# Fitting a nanobody to a hydrophobic patch among charged loops

This site on a bacterial YhcH/YjgK/YiaL family protein poses a mixed chemical problem. Its strands expose isoleucine and phenylalanine, while the nearby loops carry aspartate, glutamate and arginine. A binder has to cover the nonpolar surface and also offer partners to any charges it shields from water.

Target sequence: MILAPLAHAERYLALHPLFSEAFAFLRRFDLDTLAPGIHAVRGDSVFAIVEAAEGRTREAARLESHRRYIDIQLILEGVDEMGWRPLSQCRQPLGDHDEDRDIRFFADAPATWVAAHAGMFCVFFPEDAHAPLVSSGPLRKVVMKVAVDASP

Starting nanobody: EVQLVESGGGLVQPGGSLRLSCAASGFTFSDFPLSWVRQAPGKGLEWIGRISKKGKTYYNPSLKSLVTISRDNSKNTLYLQMNSLRAEDTATYYCARQPGGVPYEVDNVNYYAYWGQGTTVTVSS

Backbone model:
Amino acid sequence: MILAPLAHAERYLALHPLFSEAFAFLRRFDLDTLAPGIHAVRGDSVFAIVEAAEGRTREAARLESHRRYIDIQLILEGVDEMGWRPLSQCRQPLGDHDEDRDIRFFADAPATWVAAHAGMFCVFFPEDAHAPLVSSGPLRKVVMKVAVDASP
Amino acid sequence: EVQLVESGGGLVQPGGSLRLSCAASGFTFSDFPLSWVRQAPGKGLEWIGRISKKGKTYYNPSLKSLVTISRDNSKNTLYLQMNSLRAEDTATYYCARQPGGVPYEVDNVNYYAYWGQGTTVTVSS
């Protein structure tokens, strides 16, 4: 997993062929004005989810993992506290992997918590189980989905 | 590019039945769940239901007795069968698709990226 300011994104572009497109979207001049919901960037290979949330308690948050997509989560407003645990250490699944949603949940406690402030991003690979949206107040964020097996 | 084209709308009498079709192209149809959504005149979008890539169906509870969703992967076609239609079922009907891997509520219309142009159903005597 990665935690960094958006200004440092260039350091990470070599980790995936489509990260340059994903981070280019996150640097859009009009990013803060985008409507909530899905924004296509490159068909099913790169898309953005723009969302606003009220925040939840750590107890309400569950570890989740994705198999087909990498998450790049940029905080626009507020603070998103995110739990993390290596997927190989998750022993308490809450059901099967949902193939349509590309998600599995776990009852395991996070091993680490990080706070992402506005202008910061996290990268979660398929091996990174994460529990996002923990906050004492409202927040806005963009979740980039980058297909693991896609290339330019 | 992803294209979804609805057909089969028209005028139907109350109590009647209608089957809508959605022809899909520009993607591997069998790899994606698909949904039906409607919009009555002057109203917001209302999610009808979804069919998974394996054929499992999920319905809006208020519409479950009215509709049946099916798919034919060999024809790249999604279907909506509507029965016992009422005047309040007058709407434009859309087929819609999420990108793969959207982890949020399937009944939230904001999480659909690909939409057809719609087909209009009018239920009137």

All structures and binding effects here are computed, and experiments might show otherwise. Numbering is sequential along each chain and follows no antibody scheme. Residues belong to the binder unless assigned to the target.

At the start, CDR3 covers target I38, F47 and I49, while binder R50 and R97 form salt bridges with target D100 and D44, respectively. Each mutant is made from the best design so far and compared with it.

## The loop contacts and the strand surface

The first mutant combines P33A and G101P. P33 in CDR1 rests against target D100, and G101 in CDR3 only grazes its surroundings, including target Y69 and D100. Predicted binding is reduced. A33 hardly reaches target D100, while P101 presses on target R68, Y69, R101 and D102. G100 loses its backbone hydrogen bond to target Y69, suggesting that the rigid proline reshapes the loop.

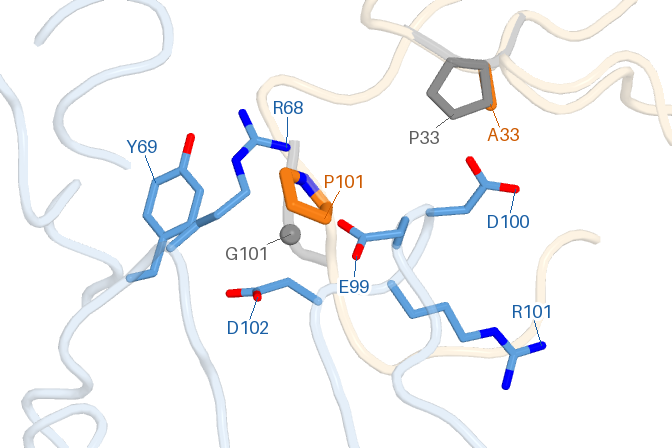
G101P and P33A near target R68, Y69 and D100, with old side chains gray, new ones orange and target residues blue. Each close-up shows one of several predicted models, with close polar atoms joined by dashes; the text counts only contacts that most of the models share.

F32S and V102L change a CDR1 ring lying against target D44 and a CDR3 valine lying on target I38 and F47. The pair is predicted to impair binding severely. No reliable bound structure emerges, so the loss of the ring cannot be separated from the change in shape at 102.

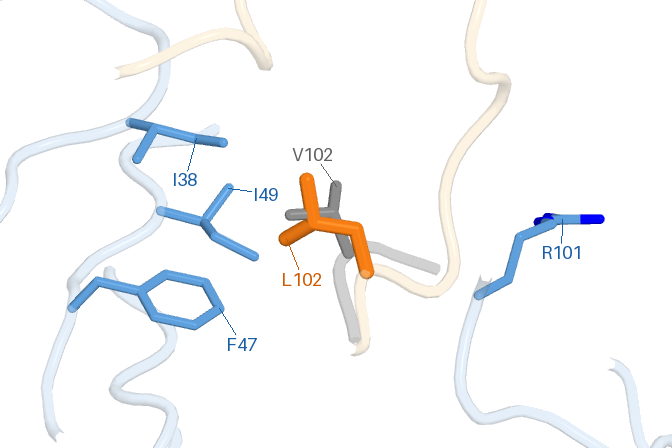
V102L beside target I38, F47, I49 and R101.

V102A alters the same valine, this time with S52D at a CDR2 serine that brushes target D100. This mutant is inferior by the score. A102 reaches target F47 but no longer target I38, and D52 makes no stable contact. Alanine probably covers too little nonpolar surface, and the new carboxylate may be repelled by target D100.

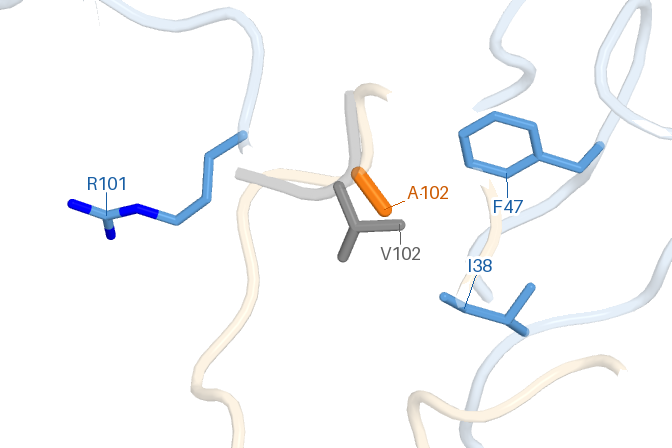
V102A beside target I38, F47 and R101.

G101V gives the lightly touching glycine a side chain, while Y111N replaces a ring spanning target G37, I38 and I49. Predicted binding is reduced. V101 meets target D100, R101 and D102, but N111 retains only target I38, and the G100 backbone bond moves from target Y69 to target D44. The added contacts apparently fail to repay a shifted loop and poorer cover of the strands.

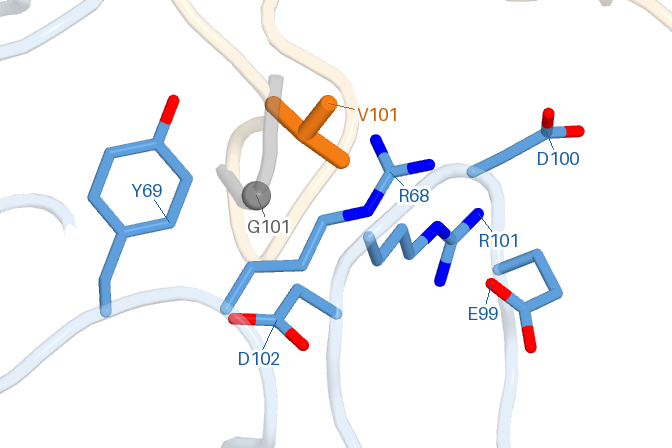
G101V among target Y69, D100, R101 and D102.

Next come K53T and Y114R. K53 in CDR2 lies against target E99, close to the like charge of target R68, and Y114 in CDR3 skims target G43 and D44. By the score, the mutant is far inferior. Its placement on the target is uncertain, although removing a positive charge beside an acidic loop is one plausible cost.

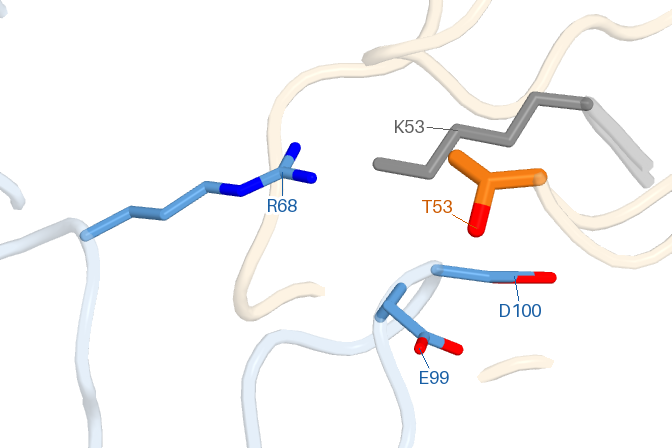
K53T near target R68, E99 and D100.

P99I and Y111L both act on the strand surface, where P99 touches target I38 and F47 and Y111 covers target G37, I38 and I49. Together they are predicted to impair binding, and the complex cannot be modelled with confidence. Both replacements are nonpolar, which suggests that shape matters here as well as hydrophobicity.

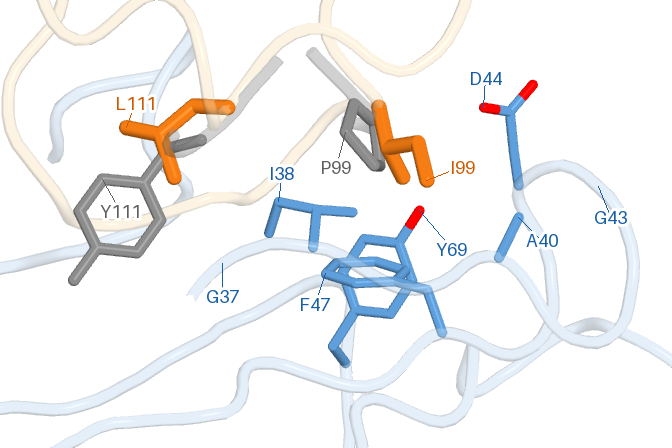
P99I and Y111L near target G37, I38 and F47.

R97Y replaces the arginine paired with target D44. Its partner, P103Y, replaces a proline that contacts target H66, I103 and K145 and makes a backbone hydrogen bond to target R101. Predicted binding is greatly reduced. Without a trustworthy structure, the missing salt bridge and the bulk at 103 both remain possible causes.

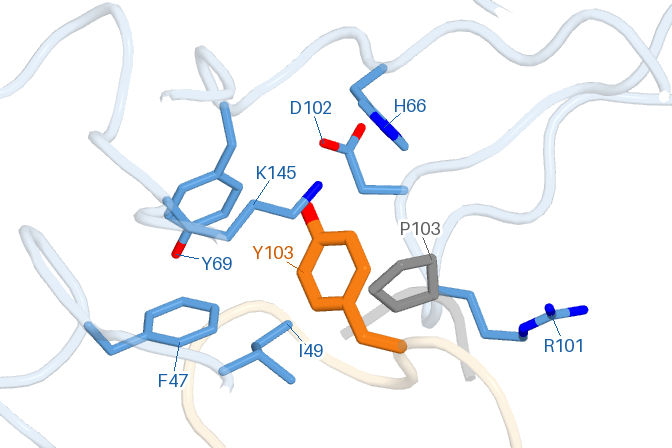
P103Y laid onto the earlier design's pose, near target H66, R101 and K145.

## The charged rim

The starting nanobody, still the best design so far, now receives F32Y and K53R, at residues touching target D44 and E99, respectively. Predicted binding is improved, and both mutations are carried forward. Y32 adds a hydrogen bond to target D44. R53 bonds to the backbone of target E99 and forms a salt bridge with target D100, although it stays near target R68 and P103 leaves target H66. Each mutation keeps the old character while adding hydrogen-bonding capacity, so either may contribute.

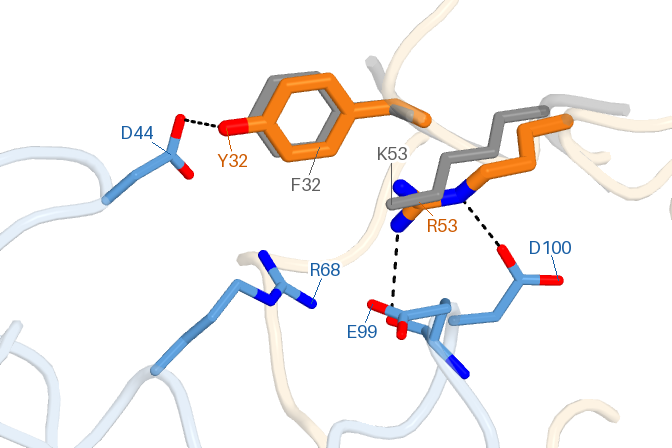
K53R and F32Y with target D44, R68, E99 and D100.

R53Q removes the charge that pairs with target D100, and V102F enlarges the side chain on target I38 and F47. This mutant is far inferior by the score and has no dependable bound arrangement. As with K53T, loss of the positive charge is a reasonable suspect, though neither mutant isolates it.

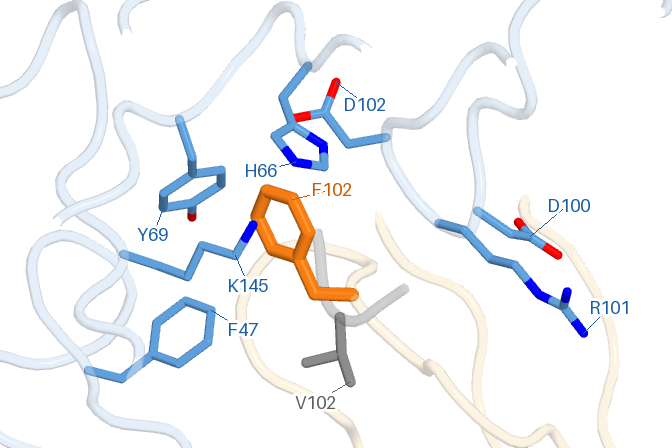
V102F near target F47, H66, Y69 and R101.

Q98R and V106S change CDR3 residues that have no lasting contact with the target. They are predicted to improve binding, and both are kept. R98 only brushes target R101, and S106 still lacks a steady partner. Elsewhere, E105 gains a salt bridge with target R101. R53 moves away from target R68 but loses its bond to target E99, and V102 slips off target I38. The mutated residues' own contacts do not explain the gain, which may come from a rearranged loop.

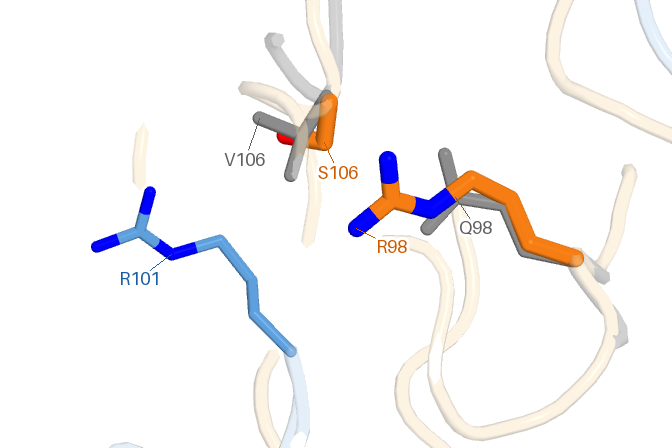
Q98R and V106S with target R101.

Y32F removes the hydroxyl bonded to target D44, while S106W puts an indole at a position with no steady contact. The mutant is superior by the score and becomes the best design so far. F32 now scarcely meets target D44, but W106 lies against target D100 and R101. G101 gains a backbone-to-backbone hydrogen bond with target D100, and V102 returns to target I38. In exchange, R50 loses its salt bridge and P103 its backbone bond. The broad indole plausibly steadies CDR3 against this target loop, though its effect is not tested alone.

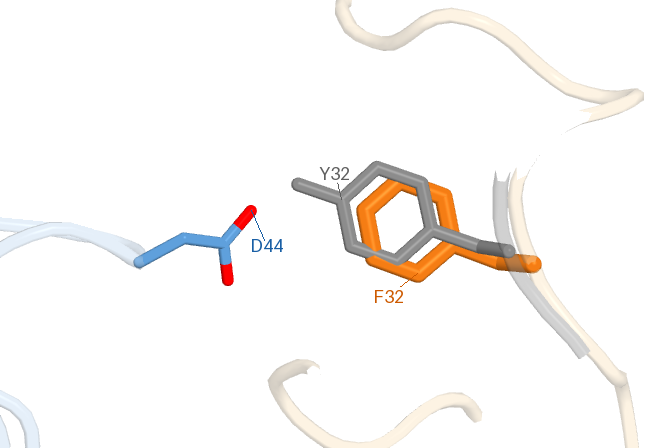
Y32F beside target D44.

## The edges of the strand surface

P103W and N110L replace a proline now in only light contact with target I49, R101, I103 and K145, and an asparagine whose backbone bonds to that of target I38. Predicted binding is reduced. Neither new residue makes more than glancing contact. The backbone bonds to target I38 and Y69 disappear, and Y104 lifts off target I49, suggesting that the new side chains unsettle the loop.

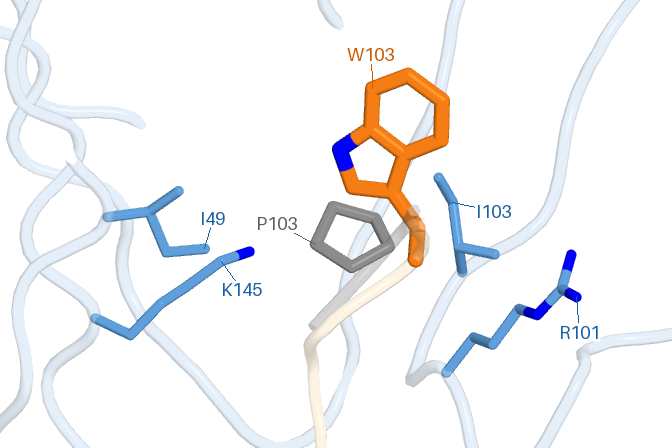
P103W near target I49, R101, I103 and K145.

R97Y again replaces the salt-bridge partner of target D44, now with Y111F in the ring covering target G37, I38 and I49. The pair is predicted to impair binding greatly. Y97 finds no stable contact, and Y114 loses a hydrogen bond that it makes to target D44 in the best design so far. F111 keeps target I38 and I49 but leaves target G37, and N110 loses its backbone bond. Depriving target D44 of its partners is a likely cost, consistent with the earlier R97Y mutant.

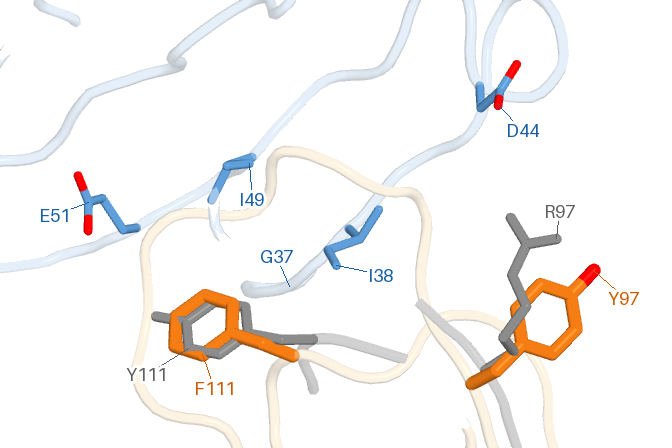
Y111F and R97Y with target G37, I38, D44 and I49.

## The middle of CDR3

G101R changes the glycine bonded to the backbone of target D100. Y104I accompanies it, replacing a tyrosine that lies on target I49 and E51 and hydrogen-bonds to the latter. By the score, this mutant is inferior. The new arginine contacts target R68, Y69, D100 and D102 and bonds to the backbone of target E99, but the backbone bonds to target D100 and Y69 are gone. I104 only skims the surface. These losses, along with repulsion from target R68, may outweigh the added contacts.

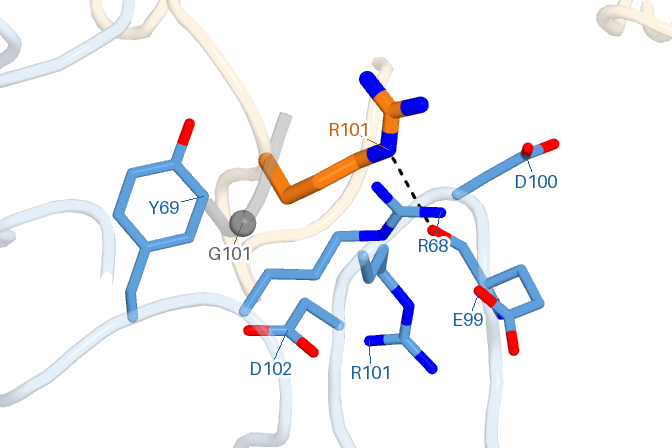
Binder G101R among target R68, Y69, E99, D100 and D102.

R98N replaces the arginine that grazes target R101, and G101D alters the glycine bonded to target D100. Predicted binding is sharply reduced, and no credible complex is obtained. An aspartate here might be repelled by target D100 and D102, but that is an inference from the earlier structure.

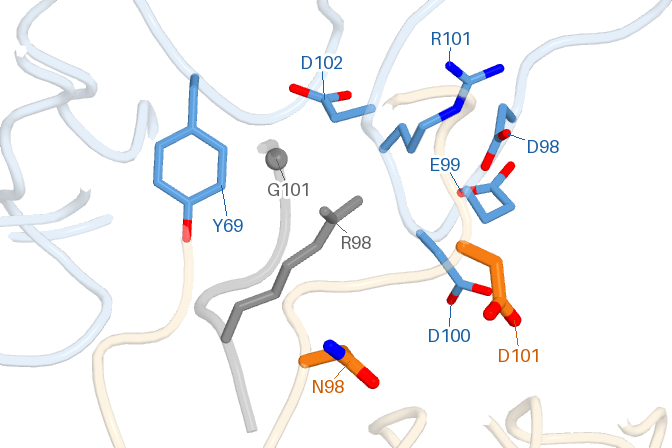
G101D and R98N laid onto the earlier design's pose, near target D100, R101 and D102.

V102F and Y104I now appear together, changing the valine on target I38 and F47 and the tyrosine on target I49 and E51. Predicted binding is essentially unchanged, and neither mutation is kept. F102 spans target I38, F47 and I49 and gains a backbone bond to target R101, while I104 barely reaches target I49. R53 and P103 regain hydrogen bonds as G100 and G101 lose theirs. A ring can evidently fit at 102, and it may compensate for the one removed at 104.

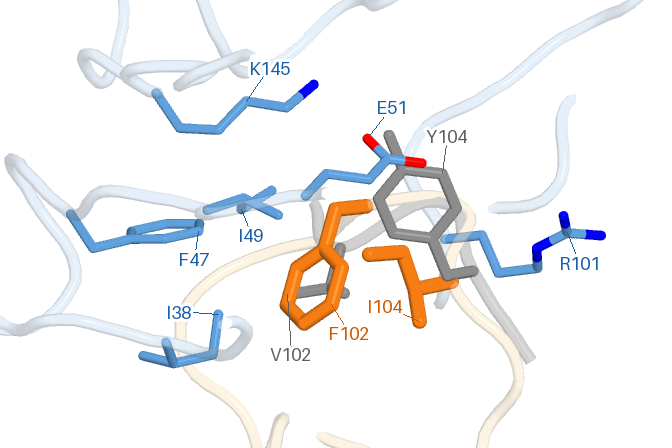
V102F and Y104I over target I38, F47, I49 and E51.

G101I and V102Q alter the neighbours that engage the target D100 backbone and target I38 and F47, respectively. The result is far inferior by the score. I101 rests on target D100, R101 and D102 without the glycine's hydrogen bond, and G100 again switches from target Y69 to target D44. Q102 keeps the valine's partners, but probably pays to shed water from its amide against nonpolar surface.

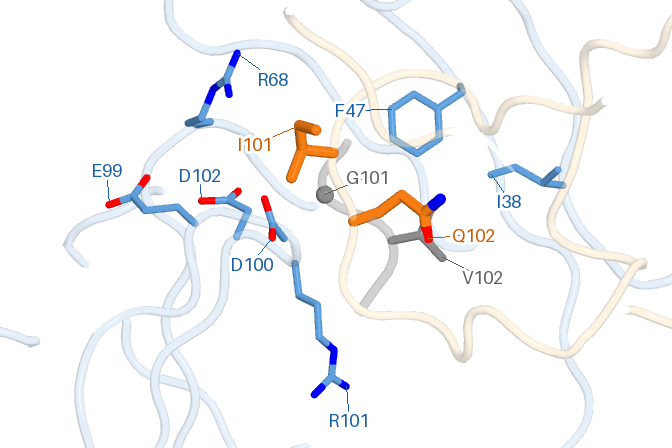
G101I and V102Q near target I38, F47, D100 and R101.

V102N and W106E replace the valine on target I38 and F47 and the tryptophan on target D100 and R101. They are predicted to impair binding severely. Both new residues make only faint contact, and the hydrogen bonds from G101 and Y114 are lost. Asparagine seems poorly suited to the nonpolar patch, while glutamate lacks the indole's surface and may be repelled by target D100.

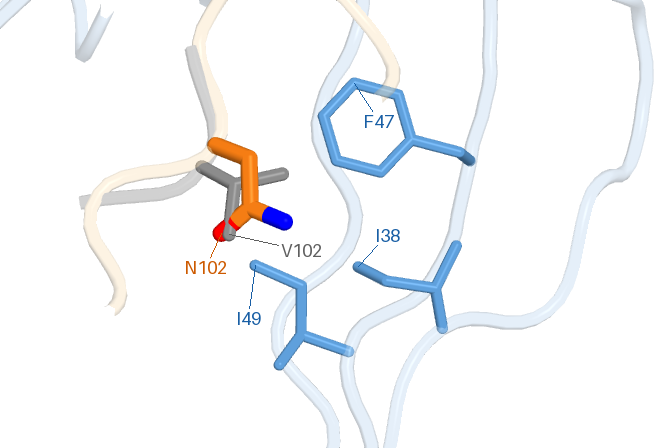
V102N beside target I38, F47 and I49.

## The whole interface

The best design overall carries K53R, Q98R and V106W relative to the start, with position 32 back to phenylalanine. Its predicted binding is greatly improved, and its interface is modelled with confidence.

Final sequence: EVQLVESGGGLVQPGGSLRLSCAASGFTFSDFPLSWVRQAPGKGLEWIGRISRKGKTYYNPSLKSLVTISRDNSKNTLYLQMNSLRAEDTATYYCARRPGGVPYEWDNVNYYAYWGQGTTVTVSS

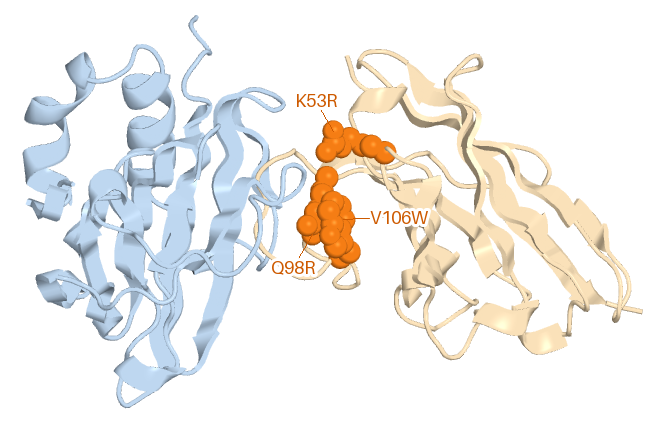
The final complex, with the target pale blue, the binder pale orange and side chains that differ from the start as orange spheres.

The predictions favor nonpolar cover for target I38, F47 and I49, supplied by P99, V102, Y104, Y111 and A113, with Y104 also bonding to target E51. At the rim, they favor arginines at 53 and 97 to pair with target D100 and D44, a tyrosine at 114 to bond to target D44, and a broad aromatic at 106 against target D100 and R101. R98 belongs to the favored combination, though its role is unclear. Backbone hydrogen bonds from G100, G101 and N110 to target Y69, D100 and I38 complete the interface.

Because the mutations come in pairs, the cautions rest on recurring patterns. Every mutant that replaces G101 or Y111, puts an aromatic ring at 103, or removes the positive charge at 53 or 97 has reduced predicted binding. Position 102 accepts phenylalanine in one setting, whereas mutants with alanine, leucine or a polar amide there fare worse. Above all, the predictions disfavor adding side-chain bulk at 101, where new contacts come at the expense of the loop's existing backbone bonds.